Scientist: The target is an HTH arsR-type domain-containing protein from Candidatus Woesearchaeota.

Target sequence, possibly a single domain: MQMSAKQTPKQTLASARHSPRMLAAFYKALGDEQRLAILRQLAQQGEQCICDIAHSLGRDQSVAYRHIRMLEAAGLVLTRKDGPYLLCRIAPGAKKHLEEPPCLKASRRR

Starting nanobody, numbered sequentially along the chain: DVQLQESGGGLVQAGGSLRLSCAASGSILSFYSVGWWRQAPGKEREFVARILSSGTTFLADSVKGRFTISIDSAENTLALQMNRLKPEDTAVYYCFASRSSQYWGQGTQVTVSS

Backbone model:
């Protein structure tokens, strides 16, 4: 059960709000072309298995699994077992991180 | 080793319906995921629908409410019922199956005339 924040000795209560380690891990998880592609795919196509994600990326399932674990640890993806399958879906609120930053709008190319 | 064969494609007027079928050389229930992708001329192949062996289904936003995916275990086939077809649905439709490896059919043409 990982949705809870890393709280929280009392002496650090005010500083625990935005742990630099937690924030850095979050942005590191977003800072990858393939992980952004995974998030976009989950937002557009809904819940799917890791194997289907690997196929869409053109990568081995082990590579896709590693990406999913990083995204899950950052709270960007939720996973659940459905029988023998591990299903992945985009976490609530994570879609906002796929919006193009204003500073990048003029550089759309491709 | 696994062979997938699509059928049911053709020409239909806008607003019409088609039902695609995909036959597998082995048990279709041996796959954790089976589904359909499509490719229009000059475009990348895109996801249409998938169904897991558990019965859970996923559809692309562009086809929700119009397409239904199902498995007929007695016939050992995957089906895609396509209703209220639009010219934008014109594409080659590919059957897809996944387990330890991924398998694709050769495709069936669907053409929707206005």
């Amino acid at each position: 059960m990982q949705m809870s924040a890393k709280q929280t000795p009392k002496q650090t209560l005010a500083s625990a709000r935005h742990s630099p380690r937690m924030l850095a891990a979050f942005y590191k998880a977003l800072g990858d072309e393939q992980r952004l592609a995974i998030l976009r795919q989950l937002a557009q196509q809904g819940e799917q298995c890791i194997c289907d994600i690997a196929h869409s990326l053109g990568r081995d399932q082990s590579v896709a699994y590693r990406h999913i674990r990083m995204l899950e640890a950052a709270g960007l993806v939720l996973t659940r077992k459905d029988g023998p399958y591990l299903l992945c879906r985009i976490a609530p609120g994570a879609k906002k991180h796929l919006e193009e930053p204003p500073c990048l709008k003029a550089s759309r190319r491709r | 080793d696994v062979q997938l064969q699509e059928s049911g494609g053709g020409l239909v007027q806008a607003g019409g319906s088609l039902r695609l079928s995909c036959a597998a050389s082995g048990s279709i229930l041996s796959f954790y995921s089976v589904g359909w992708w499509r490719q229009a001329p000059g475009k990348e192949r895109e996801f249409v629908a998938r169904i897991l062996s558990s019965g859970t289904t996923f559809l692309a936003d562009s086809v929700k409410g119009r397409f239904t995916i199902s498995i007929d275990s007695a016939e050992n086939t995957l089906a895609l019922q396509m209703n209220r077809l639009k010219p934008e649905d014109t594409a080659v439709y590919y059957c897809f199956a996944s387990r330890s490896s991924q398998y694709w059919g050769q495709g069936t043409q669907v053409t929707v005339s206005s």

Colleague: All structures and binding effects here are computed, not measured.

Scientist: The first candidate has serine in place of the binder's Gln102, in CDR3. The glutamine rests against target Cys51 and His55 and hydrogen-bonds to the histidine. What happens?

Colleague: Computed binding goes down, and no reliable pose emerges. Serine is polar too, but probably too short to reach those helix residues.

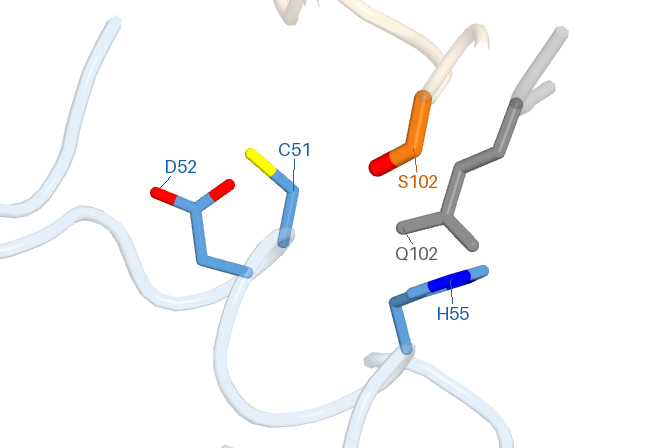
Serine in place of Gln102 near target Cys51, Asp52 and His55, with the old side chain gray, the new one orange and target residues blue. Only one of the repeated predictions is pictured each time, with dashes for its possible hydrogen bonds; a bond that most other predictions lack is treated as absent in the text.

Scientist: What about proline in place of Ser53 in CDR2, with threonine in place of Ser100 in CDR3? Ser53 grazes target Tyr85, and Ser100 has no lasting contact.

Colleague: The pair is disfavored by the calculation, and the binder's placement becomes uncertain. Proline may constrain the loop awkwardly, but the two effects can't be separated.

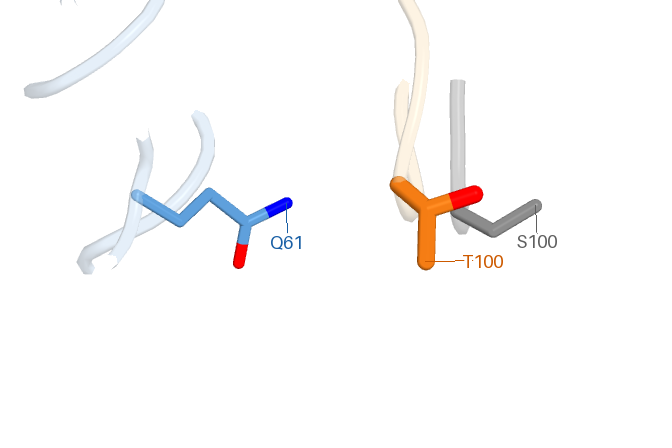
Threonine in place of Ser100 near target Gln61, overlaid on the earlier pose.

Scientist: Phe58 in CDR2 lies against the target loop at Gly46 and Glu47. How does leucine do in its place?

Colleague: It is inferior by the score, with no dependable pose. Glycine leaves the backbone exposed, and a flat ring probably covers that surface better than a branched chain.

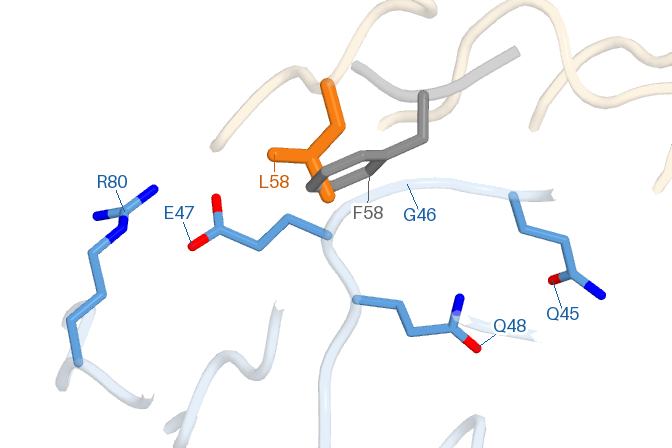
Leucine in place of Phe58, with target Gln45 through Gln48 and Arg80.

Scientist: Arg50, also in CDR2, forms a salt bridge with target Asp52. Suppose histidine takes its place.

Colleague: The predicted effect is negative, and the pose is unresolved. Histidine is shorter and mostly uncharged, so it is unlikely to sustain that bridge.

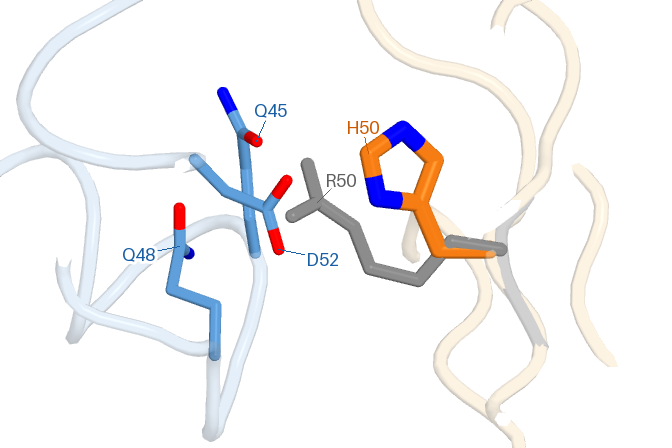
Histidine in place of Arg50, overlaid on the earlier pose near target Gln45, Gln48 and Asp52.

Scientist: Next is tryptophan in place of Leu52 in CDR2, with methionine in place of Ser98 in CDR3. The old residues lightly touch target Leu87 and Asp52, respectively.

Colleague: Together they are disfavored by the calculation, which finds no convincing arrangement. Both add bulk and might crowd the interface, though either could be responsible.

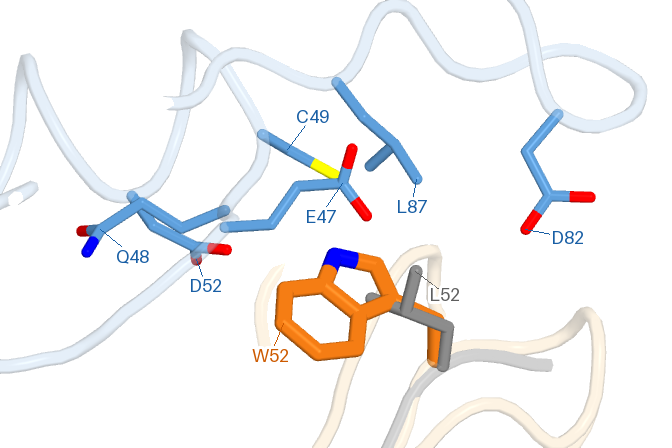
Tryptophan in place of Leu52, overlaid on the earlier pose near target Glu47, Asp82 and Leu87.

Scientist: And arginine in place of Ser53, the residue that grazes target Tyr85?

Colleague: Computed binding goes up sharply, and this becomes the baseline. Arg53 brushes target Asp82 and Tyr85. Elsewhere, the binder's framework Phe47 meets target Gln44, and Arg50 gains a hydrogen bond to the backbone of target Glu47. A long, positive side chain near an aspartate may help settle the whole interface, although its light contacts alone don't explain so large a gain.

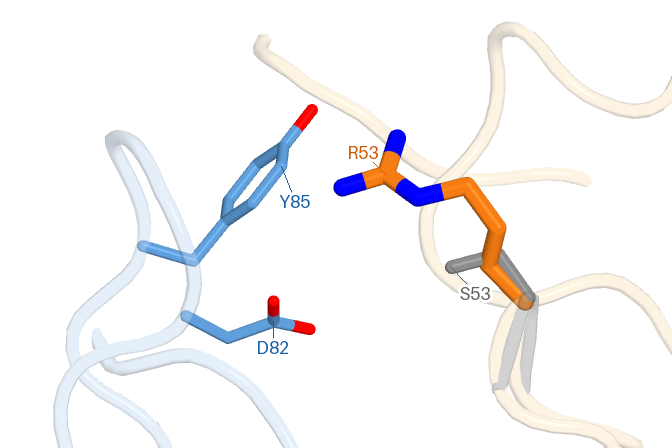
Arginine in place of Ser53 near target Asp82 and Tyr85, with the old binder overlaid on the new pose.

Scientist: Take leucine in place of Tyr32 in CDR1, with asparagine in place of Arg50. Tyr32 now sits against target Gln48, Cys49, Asp52, Tyr85 and Leu87, hydrogen-bonding to Asp52 and the Cys49 backbone. Arg50 bonds to the backbone of target Gln45 and Glu47.

Colleague: The predicted effect is strongly negative, with no trustworthy pose. Leucine lacks the ring and hydroxyl, and asparagine lacks the reach and charge, so either or both could account for it.

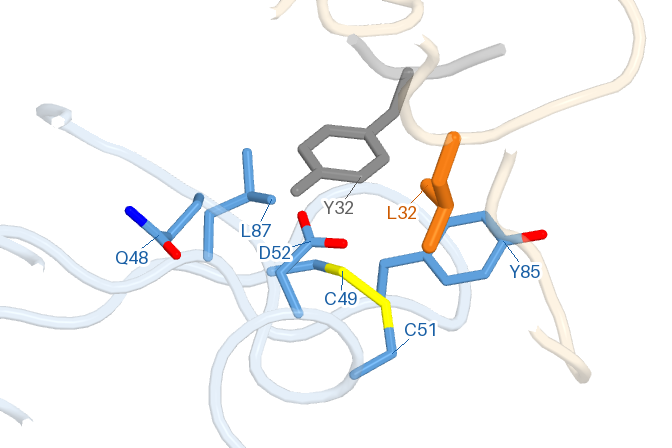
Leucine in place of Tyr32 among target Gln48, Cys49, Asp52, Tyr85 and Leu87.

Scientist: What if the only change is leucine in place of Arg50, with its bonds to the target's Gln45 and Glu47 backbone?

Colleague: That is far inferior by the score, and again the binder can't be placed reliably. Leucine's side chain cannot donate hydrogen bonds, which suggests those backbone links matter.

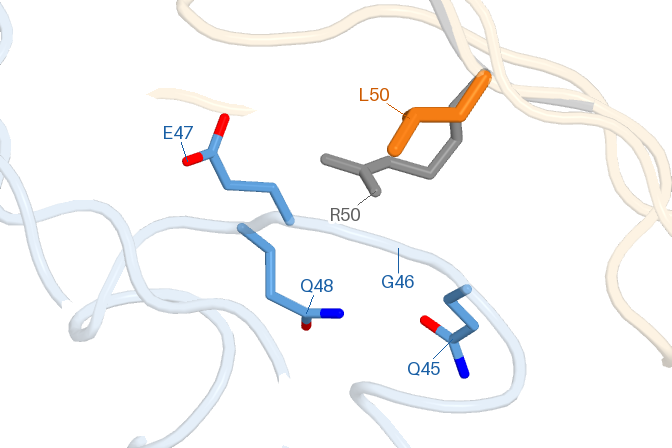
Leucine in place of Arg50, overlaid on the earlier pose beside target Gln45 through Gln48.

Scientist: Arg99 in CDR3 only skims target Cys51 and Tyr85. How does tyrosine fare there?

Colleague: Computed binding goes down steeply. Tyr99 finds no steady partner, the pose shifts, and the binder's Tyr32 stops packing against target Asp52. Arg99 may help position the binder more than its slight contacts suggest.

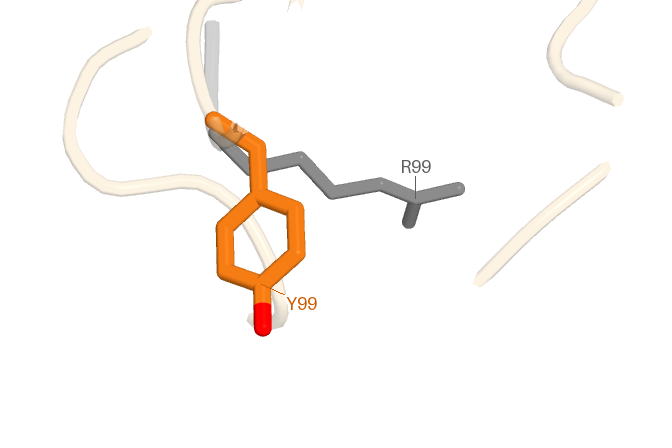
Tyrosine in place of Arg99, with the old binder overlaid on the new pose and no target residue close enough to draw.

Scientist: Consider lysine in place of Arg50, with aspartate in place of Thr56 in CDR2. Arg50 holds the target's Gln45 and Glu47 backbone, while Thr56 has no regular contact.

Colleague: This candidate is favored by the calculation and becomes the baseline, keeping Arg53. Lys50, also a long, positive donor, preserves both backbone bonds. Arg53 gains a salt bridge with target Asp82, and Leu52 settles against target Glu47, while Phe47 leaves target Gln44. Asp56 lies near the like charge of target Glu47, normally a drawback. The gain may come from the neighbors' new contacts, but neither change can take sole credit.

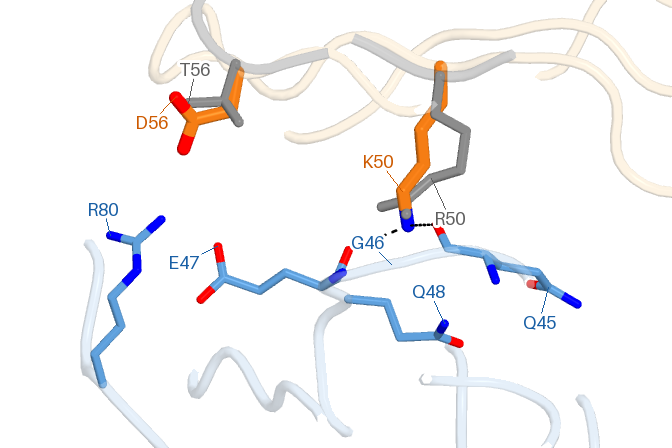
Lysine in place of Arg50 and aspartate in place of Thr56, with target Gln45 through Gln48 and Arg80.

Scientist: Now leucine in place of Asp56, which is near target Glu47, and histidine in place of Arg99, which skims target Cys51 and Tyr85?

Colleague: The predicted effect is negative. Leu56 just reaches target Glu47 and Arg80, and His99 keeps the same faint contacts. Removing the like charge isn't enough to help this pair, and the contacts don't reveal why it loses ground.

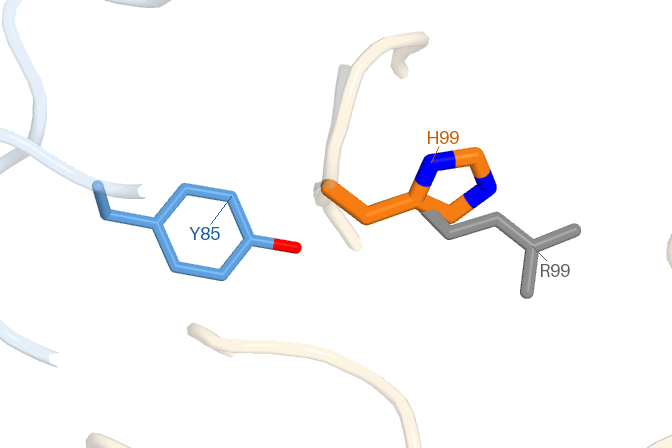
Histidine in place of Arg99 near target Tyr85.

Scientist: Ser101 in CDR3 has no steady contact with the target. What does glutamine do there?

Colleague: Computed binding stays about level, so the baseline keeps serine. Gln101 finds no lasting partner either, which probably explains the indifference.

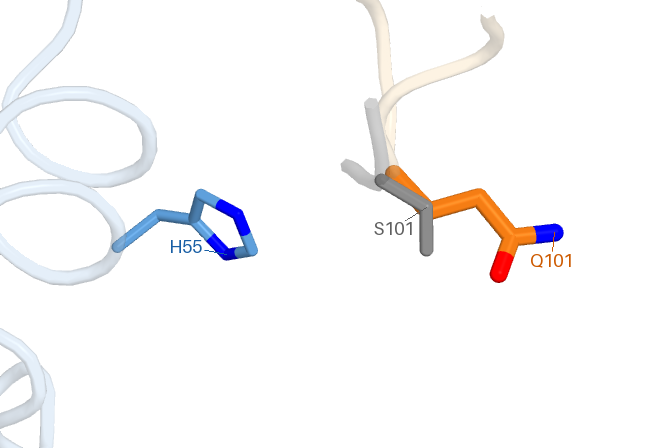
Glutamine in place of Ser101 near target His55.

Scientist: How about tyrosine in place of Lys50, which bonds to the backbone of target Gln45 and Glu47?

Colleague: It is heavily disfavored by the calculation, and no credible pose remains. Tyrosine can donate a hydrogen bond, but its rigid, neutral ring probably can't address both backbone groups as a flexible, charged chain can.

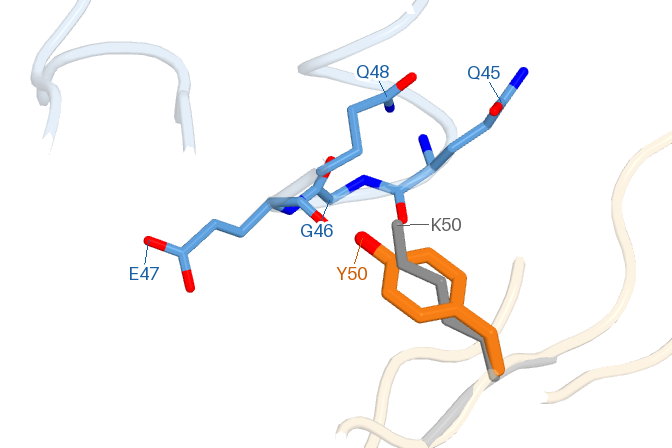
Tyrosine in place of Lys50, overlaid on the earlier pose beside target Gln45 through Gln48.

Scientist: And valine in place of Arg99, with its light touch on target Cys51 and Tyr85?

Colleague: Valine is inferior by the score. Its backbone hydrogen-bonds to target Tyr85, and the binder's Phe47 regains target Gln44, so the contacts don't explain the loss. Arginine's charge or length may matter, since tyrosine, histidine and valine all lack that combination.

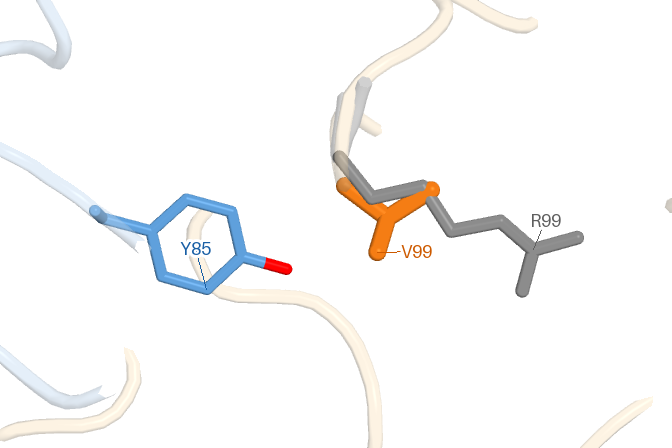
Valine in place of Arg99 near target Tyr85.

Scientist: Suppose glutamate goes in place of Asp56, next to the negative charge of target Glu47.

Colleague: The predicted effect is roughly neutral, and aspartate stays. Glu56 reaches a salt bridge with target Arg89 but remains close to Glu47. An exposed bridge may add little, since both charges must give up some water.

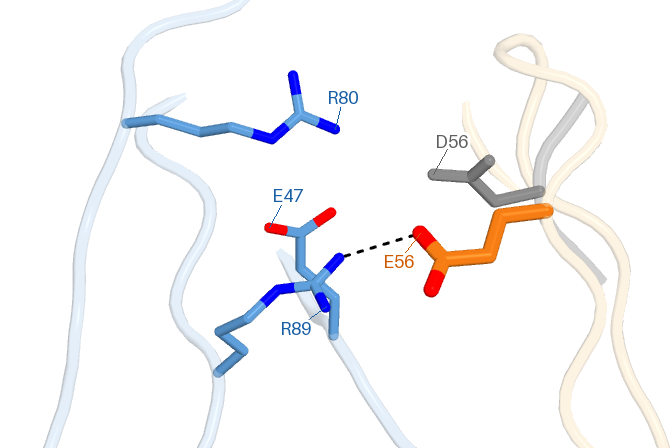
Glutamate in place of Asp56, with target Glu47, Arg80 and Arg89.

Scientist: What about lysine in place of Tyr32? The tyrosine nestles among target Gln48, Cys49, Asp52, Tyr85 and Leu87, bonding to Asp52 and the Cys49 backbone.

Colleague: Computed binding goes down by a wide margin. Lys32 makes a salt bridge with target Asp52 and lies against Cys49, Cys51 and Tyr85, but loses Gln48, Leu87 and the backbone bond. Charge pairing apparently can't replace a broad ring with a well-placed hydroxyl.

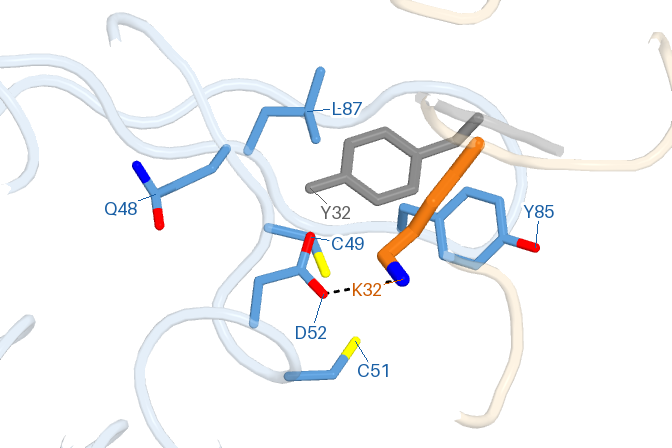
Lysine in place of Tyr32 among target Gln48, Cys49, Cys51, Asp52, Tyr85 and Leu87.

Scientist: The binder's Leu52 rests on target Glu47. How does isoleucine compare?

Colleague: The change is disfavored by the calculation. Ile52 only grazes target Glu47, Arg80 and Leu87. It is the same size as leucine, but branching nearer the backbone seems to loosen the fit.

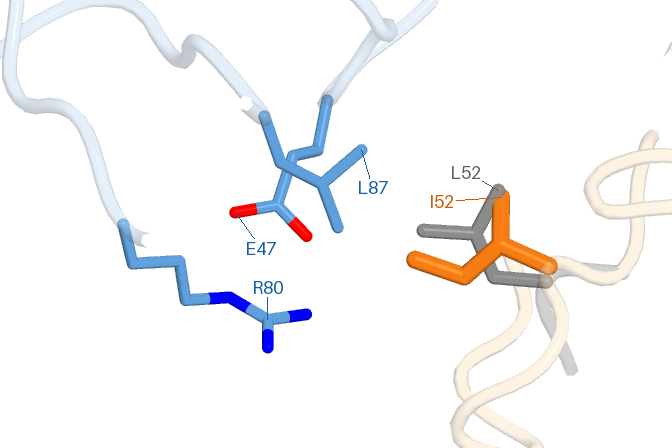
Isoleucine in place of Leu52, with target Glu47, Arg80 and Leu87.

Scientist: Then take asparagine in place of Leu52 and tyrosine in place of Phe58. Both old residues lean on target Glu47, and Phe58 also covers Gly46.

Colleague: That combination is inferior by the score. Asn52 hydrogen-bonds to the target's Glu47 backbone, Tyr58 extends the ring's contacts to Gln45, and Asp56 no longer sits close to Glu47. These look helpful, so they don't account for the result. Losing leucine's nonpolar packing is one possibility, but neither change appears alone.

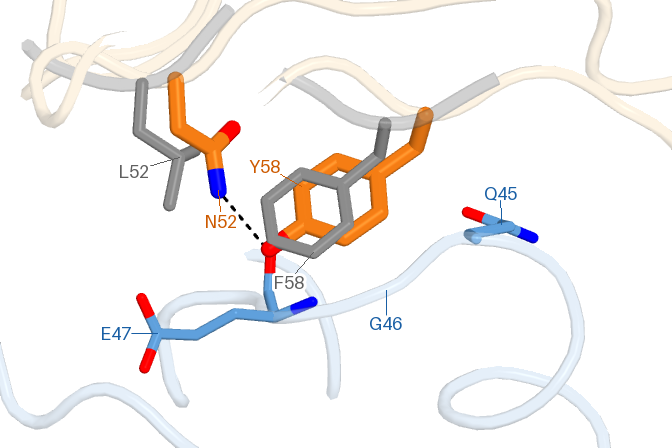
Asparagine in place of Leu52 and tyrosine in place of Phe58, with target Gln45, Gly46 and Glu47.

Scientist: What of threonine in place of Lys50, with leucine in place of Arg53? Lys50 bonds to the target's Gln45 and Glu47 backbone, and Arg53 grips target Asp82 through a salt bridge and a backbone hydrogen bond.

Colleague: The predicted effect is large and negative. The binder adopts a different pose, with Thr50 brushing target Pro92 and Leu53 against target His18, Leu23 and Phe26. Removing both positive side chains probably leaves too little to hold it at the original site.

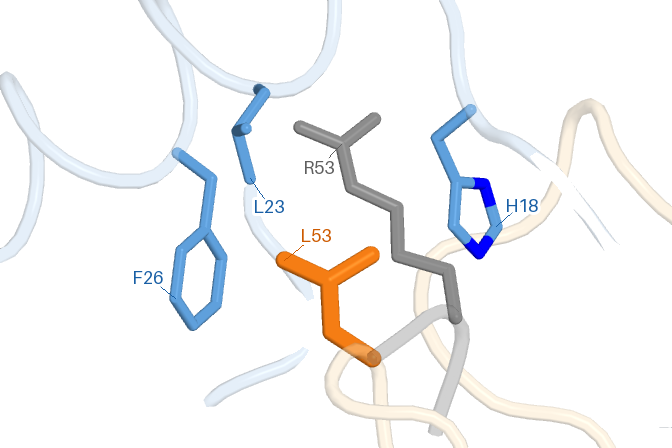
Leucine in place of Arg53 near target His18, Leu23 and Phe26, with the old binder overlaid on the new pose.

Scientist: Which design comes out best overall?

Colleague: The baseline with lysine in place of Arg50, arginine in place of Ser53 and aspartate in place of Thr56. It is far superior to the start by the score, and its predicted interface is moderately confident.

Final sequence: DVQLQESGGGLVQAGGSLRLSCAASGSILSFYSVGWWRQAPGKEREFVAKILRSGDTFLADSVKGRFTISIDSAENTLALQMNRLKPEDTAVYYCFASRSSQYWGQGTQVTVSS

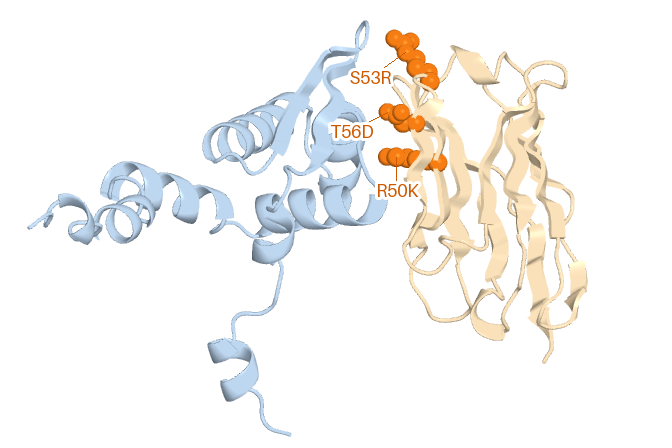
The whole final complex, with the target pale blue, the binder pale orange and side chains that differ from the start as orange spheres.

Scientist: So what does this target want from a binder?

Colleague: The predictions favor long, positive hydrogen-bond donors in CDR2: lysine or arginine at 50 for the backbone of target Gln45 and Glu47, and arginine at 53 for target Asp82. They favor tyrosine at 32, packing from target Gln48 to Leu87 and bonding to Cys49 and Asp52.

Around those, they prefer Leu52 and Phe58 against the target's Gly46–Glu47 loop, Gln102 reaching target Asp52 and His55, and Arg99 despite its sparse contacts. In the final model, Ser98 also bonds to target Asp52, and framework Trp37 and Phe47 rest on target Gln45. Position 56 accepts either acid, and 101 accepts serine or glutamine.

They weigh against short or ring-bearing residues at 50, giving up the rings at 32 or 58, and shortening 102. A new salt bridge or hydrogen bond is no guarantee of better predicted binding, especially when it costs existing packing.